Nanobody side chains at the surface of a plant RRM domain

How does a binder cover exposed leucines and aromatic rings while also satisfying the polar groups among them? That is the problem posed by this largely helical site on the RRM domain of polypyrimidine tract-binding protein homolog 3 from Arabidopsis thaliana. Burying nonpolar surface generally pays, but a polar group that loses its water needs a new partner.

Target sequence: CTVLVSNLNADSIDEDKLFNLFSLYGNIVRIKLLRNKPDHALVQMGDGFQAELAVHFLKGAMLFGKRLEVNFSKH

Starting nanobody (VHH): EVQLVESGGGLVQAGGSLRLFCAASGFTISDYYSSWLRQAPGKRREWVALIISPDNINYADSVKDRFTISRDNAKNTVSLQMNSLKPEDTAIYFCARGGIVEQRGSLNPPPYWGQGTQVTVSS

The two are predicted to dock like this:
Amino acid sequence: CTVLVSNLNADSIDEDKLFNLFSLYGNIVRIKLLRNKPDHALVQMGDGFQAELAVHFLKGAMLFGKRLEVNFSKH
Amino acid sequence: EVQLVESGGGLVQAGGSLRLFCAASGFTISDYYSSWLRQAPGKRREWVALIISPDNINYADSVKDRFTISRDNAKNTVSLQMNSLKPEDTAIYFCARGGIVEQRGSLNPPPYWGQGTQVTVSS
Repeated sequence: CTVLVSNLNADSIDEDKLFNLFSLYGNIVRIKLLRNKPDHALVQMGDGFQAELAVHFLKGAMLFGKRLEVNFSKH
Repeated sequence: EVQLVESGGGLVQAGGSLRLFCAASGFTISDYYSSWLRQAPGKRREWVALIISPDNINYADSVKDRFTISRDNAKNTVSLQMNSLKPEDTAIYFCARGGIVEQRGSLNPPPYWGQGTQVTVSS
């Protein structure tokens, strides 16, 4: 149920922007911006179907001038 | 100009029903997936329902079997039928336009939210 988001614009992204974007596809259990990789975040969705929708629609999308990488997390 | 206007909110007793409407202008609502979200006082927004097509509809577990999302292409509206309402359903309800239905990996045009309509369910 967890999505790994990378290639984020570290200067423009924050937890609220990720929440507003991912909440269109389902409920957000939690969001974690990675301190040692500020262009990466983990977004835990309410279930696997909601995570699949998010990956499907957001993978490759342009956000703040950078093309998002969106994949299922093993964790 | 793109607009989404929610209506149909109000005060209702527990166990009652309401139907919310989301009127779209400036775009064709059937080209996009649409969501209903809600925000209770002091809480973050919660996803409620999503319609991609008449055969591809998804609900949050908390509203499954009580709420029905539908789309009226002739009126360019999305609706949310809410039955068996509970006090915990009290919130401002927003409709949102997501991405284009047959297009993946695009935020152009970007997501758009309405102003919301208040639903209050008394015990």

Residues are numbered sequentially along each chain, not by an antibody scheme. Every structure here, and every gain, loss or tie, is estimated by computation rather than measured. Each mutant is made from and compared with the current lead, initially the starting nanobody, and all changes are in the binder.

1. Q: Gly105 in CDR3 forms backbone-to-backbone hydrogen bonds with target Phe57 and Ala61. What does Gly105→Met do? A: The calculation disfavors it, and glycine stays. The mutant has no reliable modelled placement on the target. A side chain may disturb a close backbone approach on which this particular design depends.

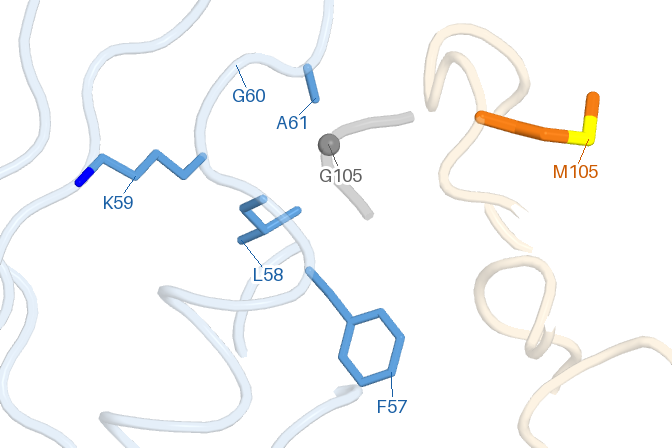
Gly105→Met laid onto the earlier pose near target Phe57, Gly60 and Ala61, with the old residue gray, the new orange and the target blue. Each close-up shows one of several predicted models, with close polar atoms joined by dashes; some don't hold up in repeat predictions, and the text doesn't count them.

2. Q: Pro111 in CDR3 rests against Leu24 on a target helix. How does Pro111→Met fare? A: It scores below the current lead and is dropped. Its binding geometry is uncertain, but proline's compact ring plausibly holds the loop in a shape that flexible methionine cannot.

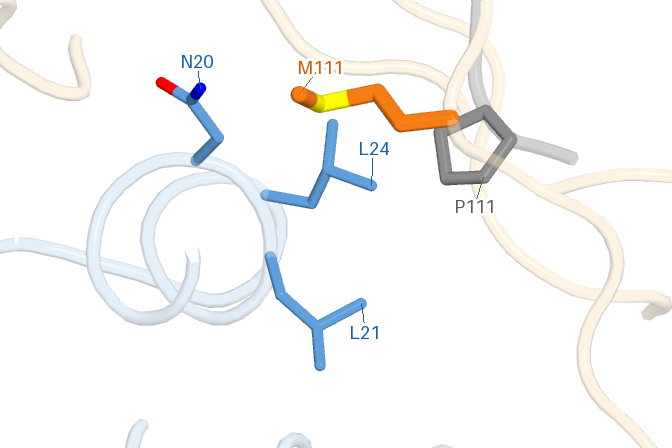
Pro111→Met beside target Asn20, Leu21 and Leu24.

3. Q: Leu107 in CDR3 lies against target Leu21, Ala61 and Leu63. What follows from Leu107→Gly? A: The change is predicted to be harmful, so leucine remains. No dependable complex emerges. Losing a hydrophobic contact while loosening the backbone may be more than this loop can absorb.

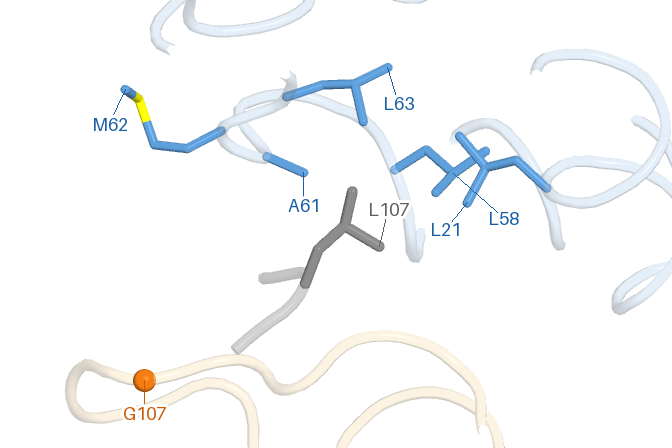
Leu107→Gly laid onto the earlier pose, with target Leu21, Ala61 and Leu63.

4. Q: At the same nonpolar patch, what about Leu107→Ser? A: This too is disfavored and set aside. The model again cannot place the binder with confidence. Presumably the starting interface needs some nonpolar contact here, which a small hydroxyl side chain supplies poorly.

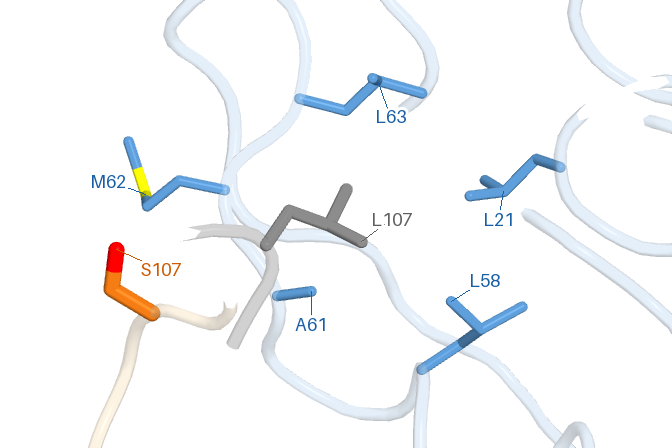
Leu107→Ser laid onto the earlier pose, with target Leu21, Ala61 and Leu63.

5. Q: Ile52 in CDR2 touches target Phe57. What is the effect of Ile52→Met? A: It is predicted to be harmless but no improvement, and isoleucine is kept. Methionine meets the same ring, suggesting that either hydrophobic shape serves.

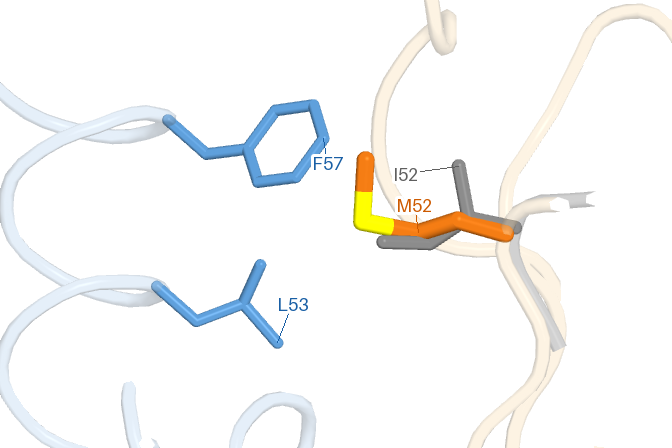
Ile52→Met with target Leu53 and Phe57.

6. Q: Ala96, at the base of CDR3, only grazes target Leu24. What happens with Ala96→Val? A: The mutant scores below the current lead and is discarded. With no trustworthy arrangement to inspect, one can only suspect that branched valine crowds the foot of the loop.

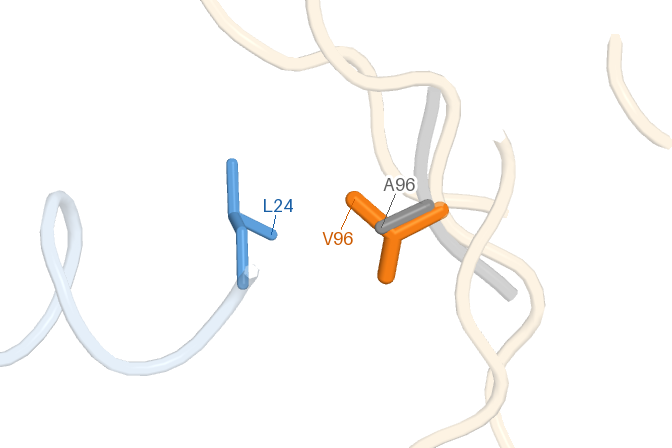
Ala96→Val next to target Leu24.

7. Q: Pro109 in CDR3 has no consistent contact with the target. What does Pro109→Tyr bring? A: It is favored by the calculation and becomes the current lead. Tyrosine lies against target Lys17, Asn20, Leu21, Leu63 and Phe64, and hydrogen-bonds to Asn20. Binder Leu107 shifts from target Leu63 to Leu58, and binder Gly105 loses its bond to target Ala61. A ring that spans from the helix to Leu63 and Phe64 probably outweighs that loss.

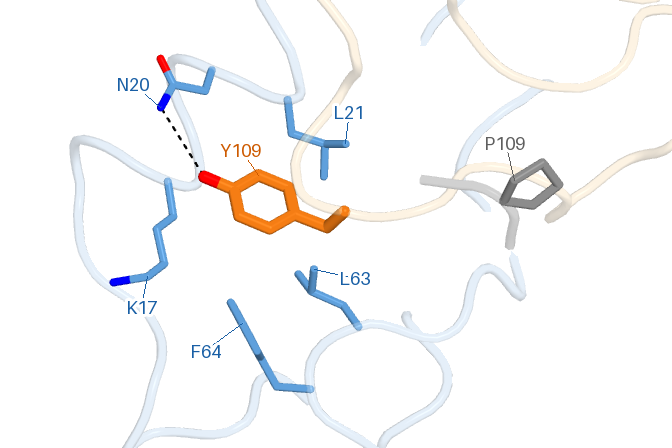
Pro109→Tyr, with the old binder laid onto the new pose, among target Lys17, Asn20, Leu21, Leu63 and Phe64.

8. Q: Gly105 retains its backbone hydrogen bond to target Phe57. How does Gly105→Arg compare? A: It scores about level with the current lead and is not adopted. Arginine merely brushes target Ala61 and Met62, while binder Tyr109 loses touch with target Leu63. Methionine was tested before Tyr109 was present, so the loop may now depend less on glycine, though the two side chains also differ.

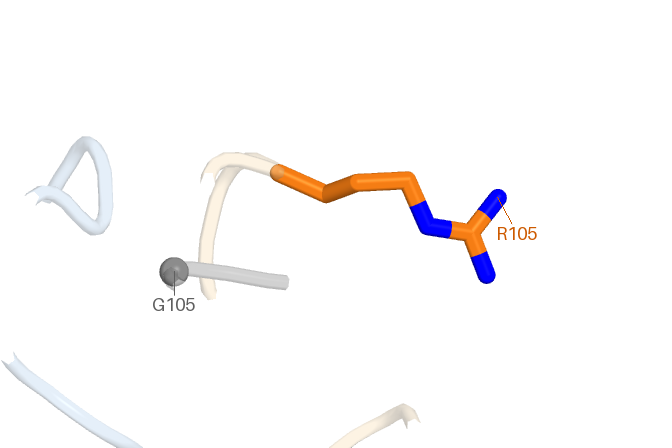
Gly105→Arg, with the old binder laid onto the new pose.

9. Q: Tyr33 in CDR1 contacts target Tyr25 and Phe57 and hydrogen-bonds to Tyr25. What comes of Tyr33→Leu? A: It scores far above the current lead and replaces it. Leucine keeps both aromatic neighbors without the hydrogen bond. Target Tyr25 now bonds to the backbone of binder Gly98 and, along with target Leu53, gains contact with binder Leu50. The smaller side chain probably lets the surfaces settle together while the backbone takes over the polar role.

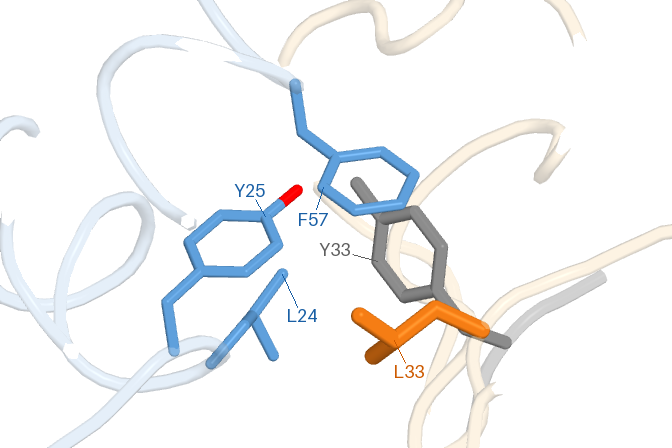
Tyr33→Leu facing target Leu24, Tyr25 and Phe57.

10. Q: Gly98 in CDR3 offers its backbone to target Tyr25. Where does Gly98→Arg land? A: Below the current lead, which stands. Arg98 hydrogen-bonds to target Tyr25 and contacts both it and Phe57, and binder Ala96, Ile100 and Leu107 gain contacts too. However, binder Arg104 leaves target His56, and binder Gly105 loses its bond to target Phe57. Rearranging the loop or partly burying a charge may cost more than the added packing returns.

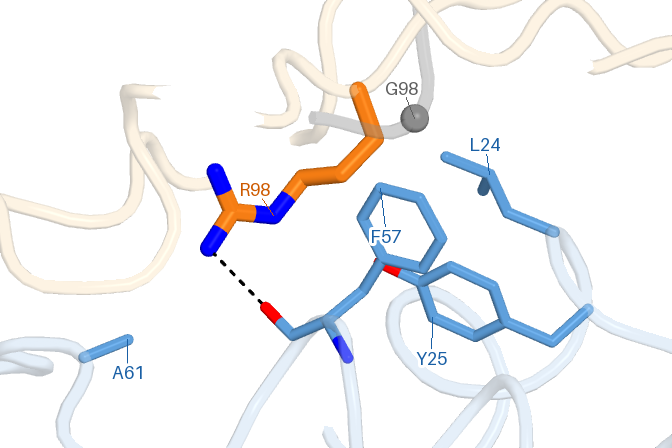
Gly98→Arg with target Leu24, Tyr25, Phe57 and Ala61.

11. Q: Ile100 in CDR3 makes glancing contact with target Phe57. What does Ile100→Ser do? A: It is predicted to be helpful and is carried forward. Serine is just as peripheral, so its own contacts do not explain the gain. The backbone bond to target Tyr25 passes from binder Gly98 to Gly99, and binder Leu107 regains target Ala61 and Leu63. Meanwhile binder Leu37 leaves target Ser23, and binder Gly105 gives up its bond to target Phe57. A small polar residue may let the loop sit more comfortably.

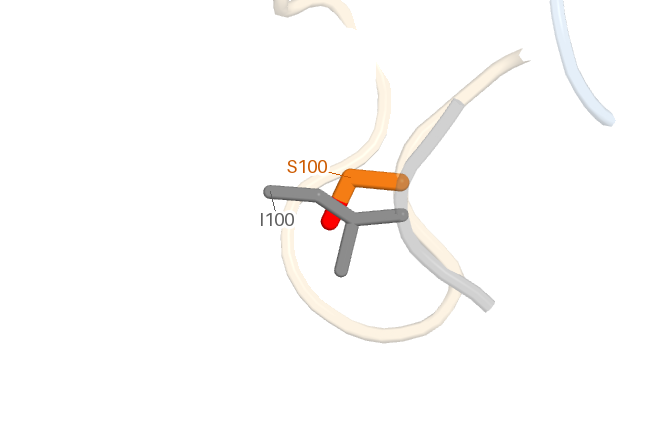
Ile100→Ser in close-up.

12. Q: Tyr109 now touches target Lys17, Asn20, Leu63 and Phe64, with a hydrogen bond to Asn20. What is the result of Tyr109→Ala? A: The calculation strongly disfavors it, and tyrosine stays. Alanine scarcely reaches target Leu63, and binder Leu107 loses target Leu21 and Leu63. New contacts from binder Leu37 and Pro111 apparently cannot compensate, suggesting that a large side chain here anchors this stretch of CDR3.

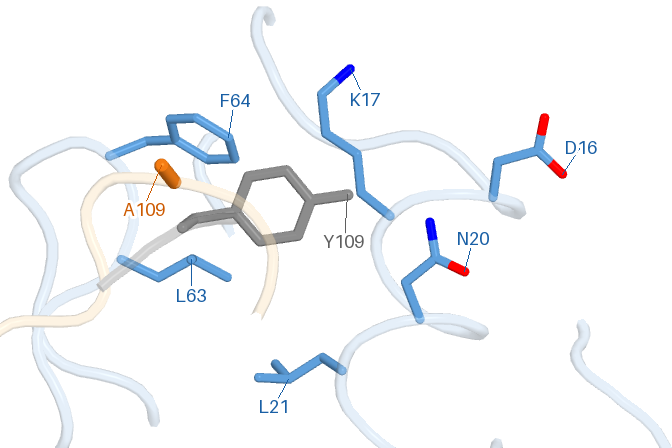
Tyr109→Ala among target Lys17, Asn20, Leu21, Leu63 and Phe64.

13. Q: Ser106 in CDR3 has no regular partner on the target. How does Ser106→Pro fare? A: The calculation is indifferent, so serine remains. Proline skims target Met62, whose backbone now hydrogen-bonds to that of binder Leu107. Binder Leu37 regains target Ser23, but binder Tyr109 loses target Leu63, and these shifts may roughly cancel.

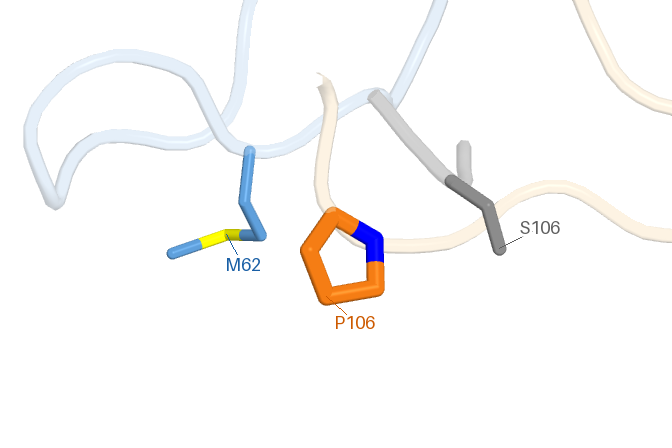
Ser106→Pro beside target Met62.

14. Q: Leu107 sits against target Leu21, Ala61 and Leu63 in the current lead. What happens with Leu107→Ala? A: It is predicted to be harmless, though it is not taken forward. Alanine lightly touches target Tyr25, Phe57, Leu58, Ala61 and Met62, while binder Leu37 and Ala96 pick up target Ser23 and Leu24, respectively. Glycine and serine were disfavored in the starting design, so either the improved interface relies less on this position or alanine suits the loop better than they do.

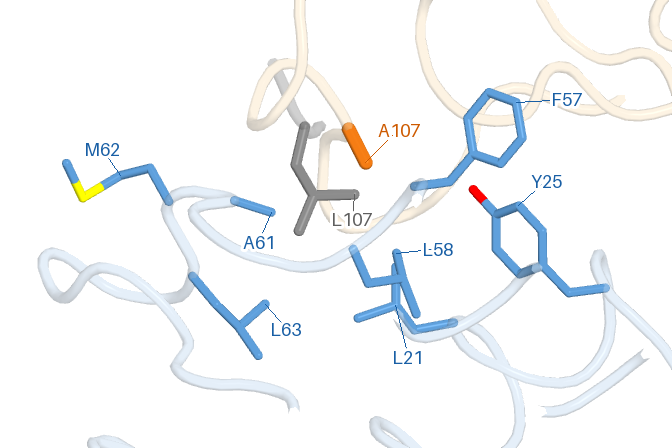
Leu107→Ala with target Leu21, Tyr25, Phe57, Leu58, Ala61, Met62 and Leu63.

15. Q: Tyr109 reaches from target Lys17 and Asn20 to Leu63 and Phe64. What about Tyr109→Arg? A: This mutant scores far below the current lead and is rejected. Arginine finds no lasting contact, although binder Leu37 recovers target Ser23. Size alone seems insufficient, and a positive charge is probably unwelcome between a lysine and nonpolar side chains.

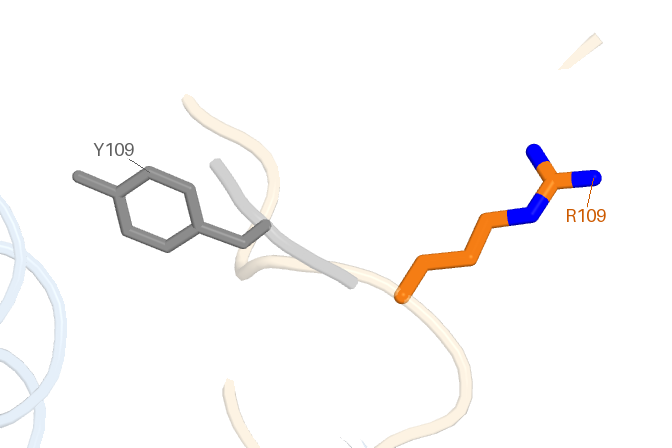
Tyr109→Arg, with the old binder laid onto the new pose.

16. Q: Tyr109 supplies both ring packing and a hydrogen bond to target Asn20. How does Tyr109→Leu compare? A: The two score about the same, and tyrosine is retained. Leucine contacts target Lys17, Leu21, Leu63 and Phe64 without a hydrogen bond. Together with proline, alanine and arginine, this suggests that sufficient hydrophobic bulk matters more than aromaticity or the hydroxyl.

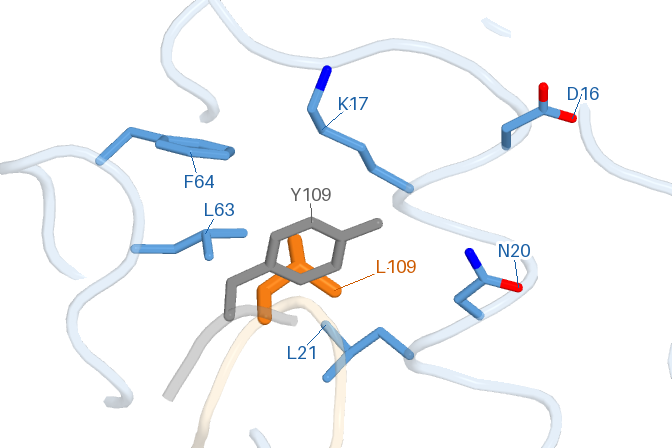
Tyr109→Leu among target Lys17, Asn20, Leu21, Leu63 and Phe64.

The best design of the series is mutant 11, carrying Tyr33→Leu + Ile100→Ser + Pro109→Tyr. It scores far above the start, and its interface is predicted with confidence.

Final sequence: EVQLVESGGGLVQAGGSLRLFCAASGFTISDYLSSWLRQAPGKRREWVALIISPDNINYADSVKDRFTISRDNAKNTVSLQMNSLKPEDTAIYFCARGGSVEQRGSLNYPPYWGQGTQVTVSS

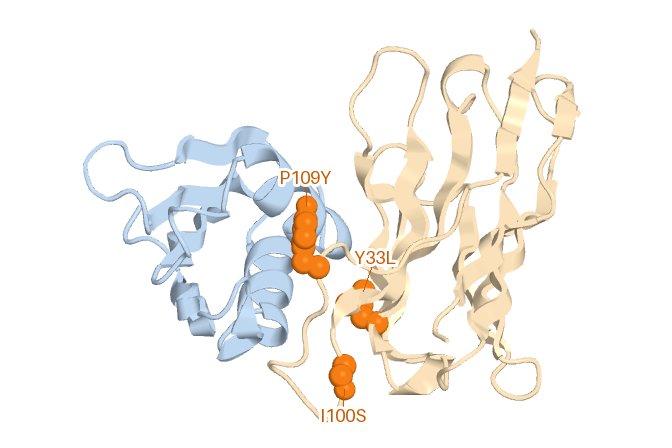
The final complex, with the target pale blue, the binder pale orange and the side chains of binder Leu33, Ser100 and Tyr109 as orange spheres.

On this target, the predictions favor hydrophobic coverage of two patches. Against target Tyr25 and Phe57, they prefer leucine to tyrosine at binder position 33, accept isoleucine or methionine at 52, and leave the hydrogen bond with Tyr25 to the CDR3 backbone. Against target Lys17, Leu63 and Phe64, they want a substantial uncharged side chain, tyrosine or leucine, at binder position 109. Around these patches, the model pairs binder Arg44 with target Asp16 in a salt bridge, binder Ser35 and Pro111 with target Leu24, and binder Leu50 with target Tyr25 and Leu53.

Within CDR3, the calculation favors alanine over valine at 96, glycine over arginine at 98, serine over isoleucine at 100 and proline over methionine at 111. Methionine at 105 and glycine or serine at 107 are disfavored, at least in the starting design, while leucine or alanine serves at 107 in the final one. Above all, the predictions advise against a tiny or positively charged side chain at 109.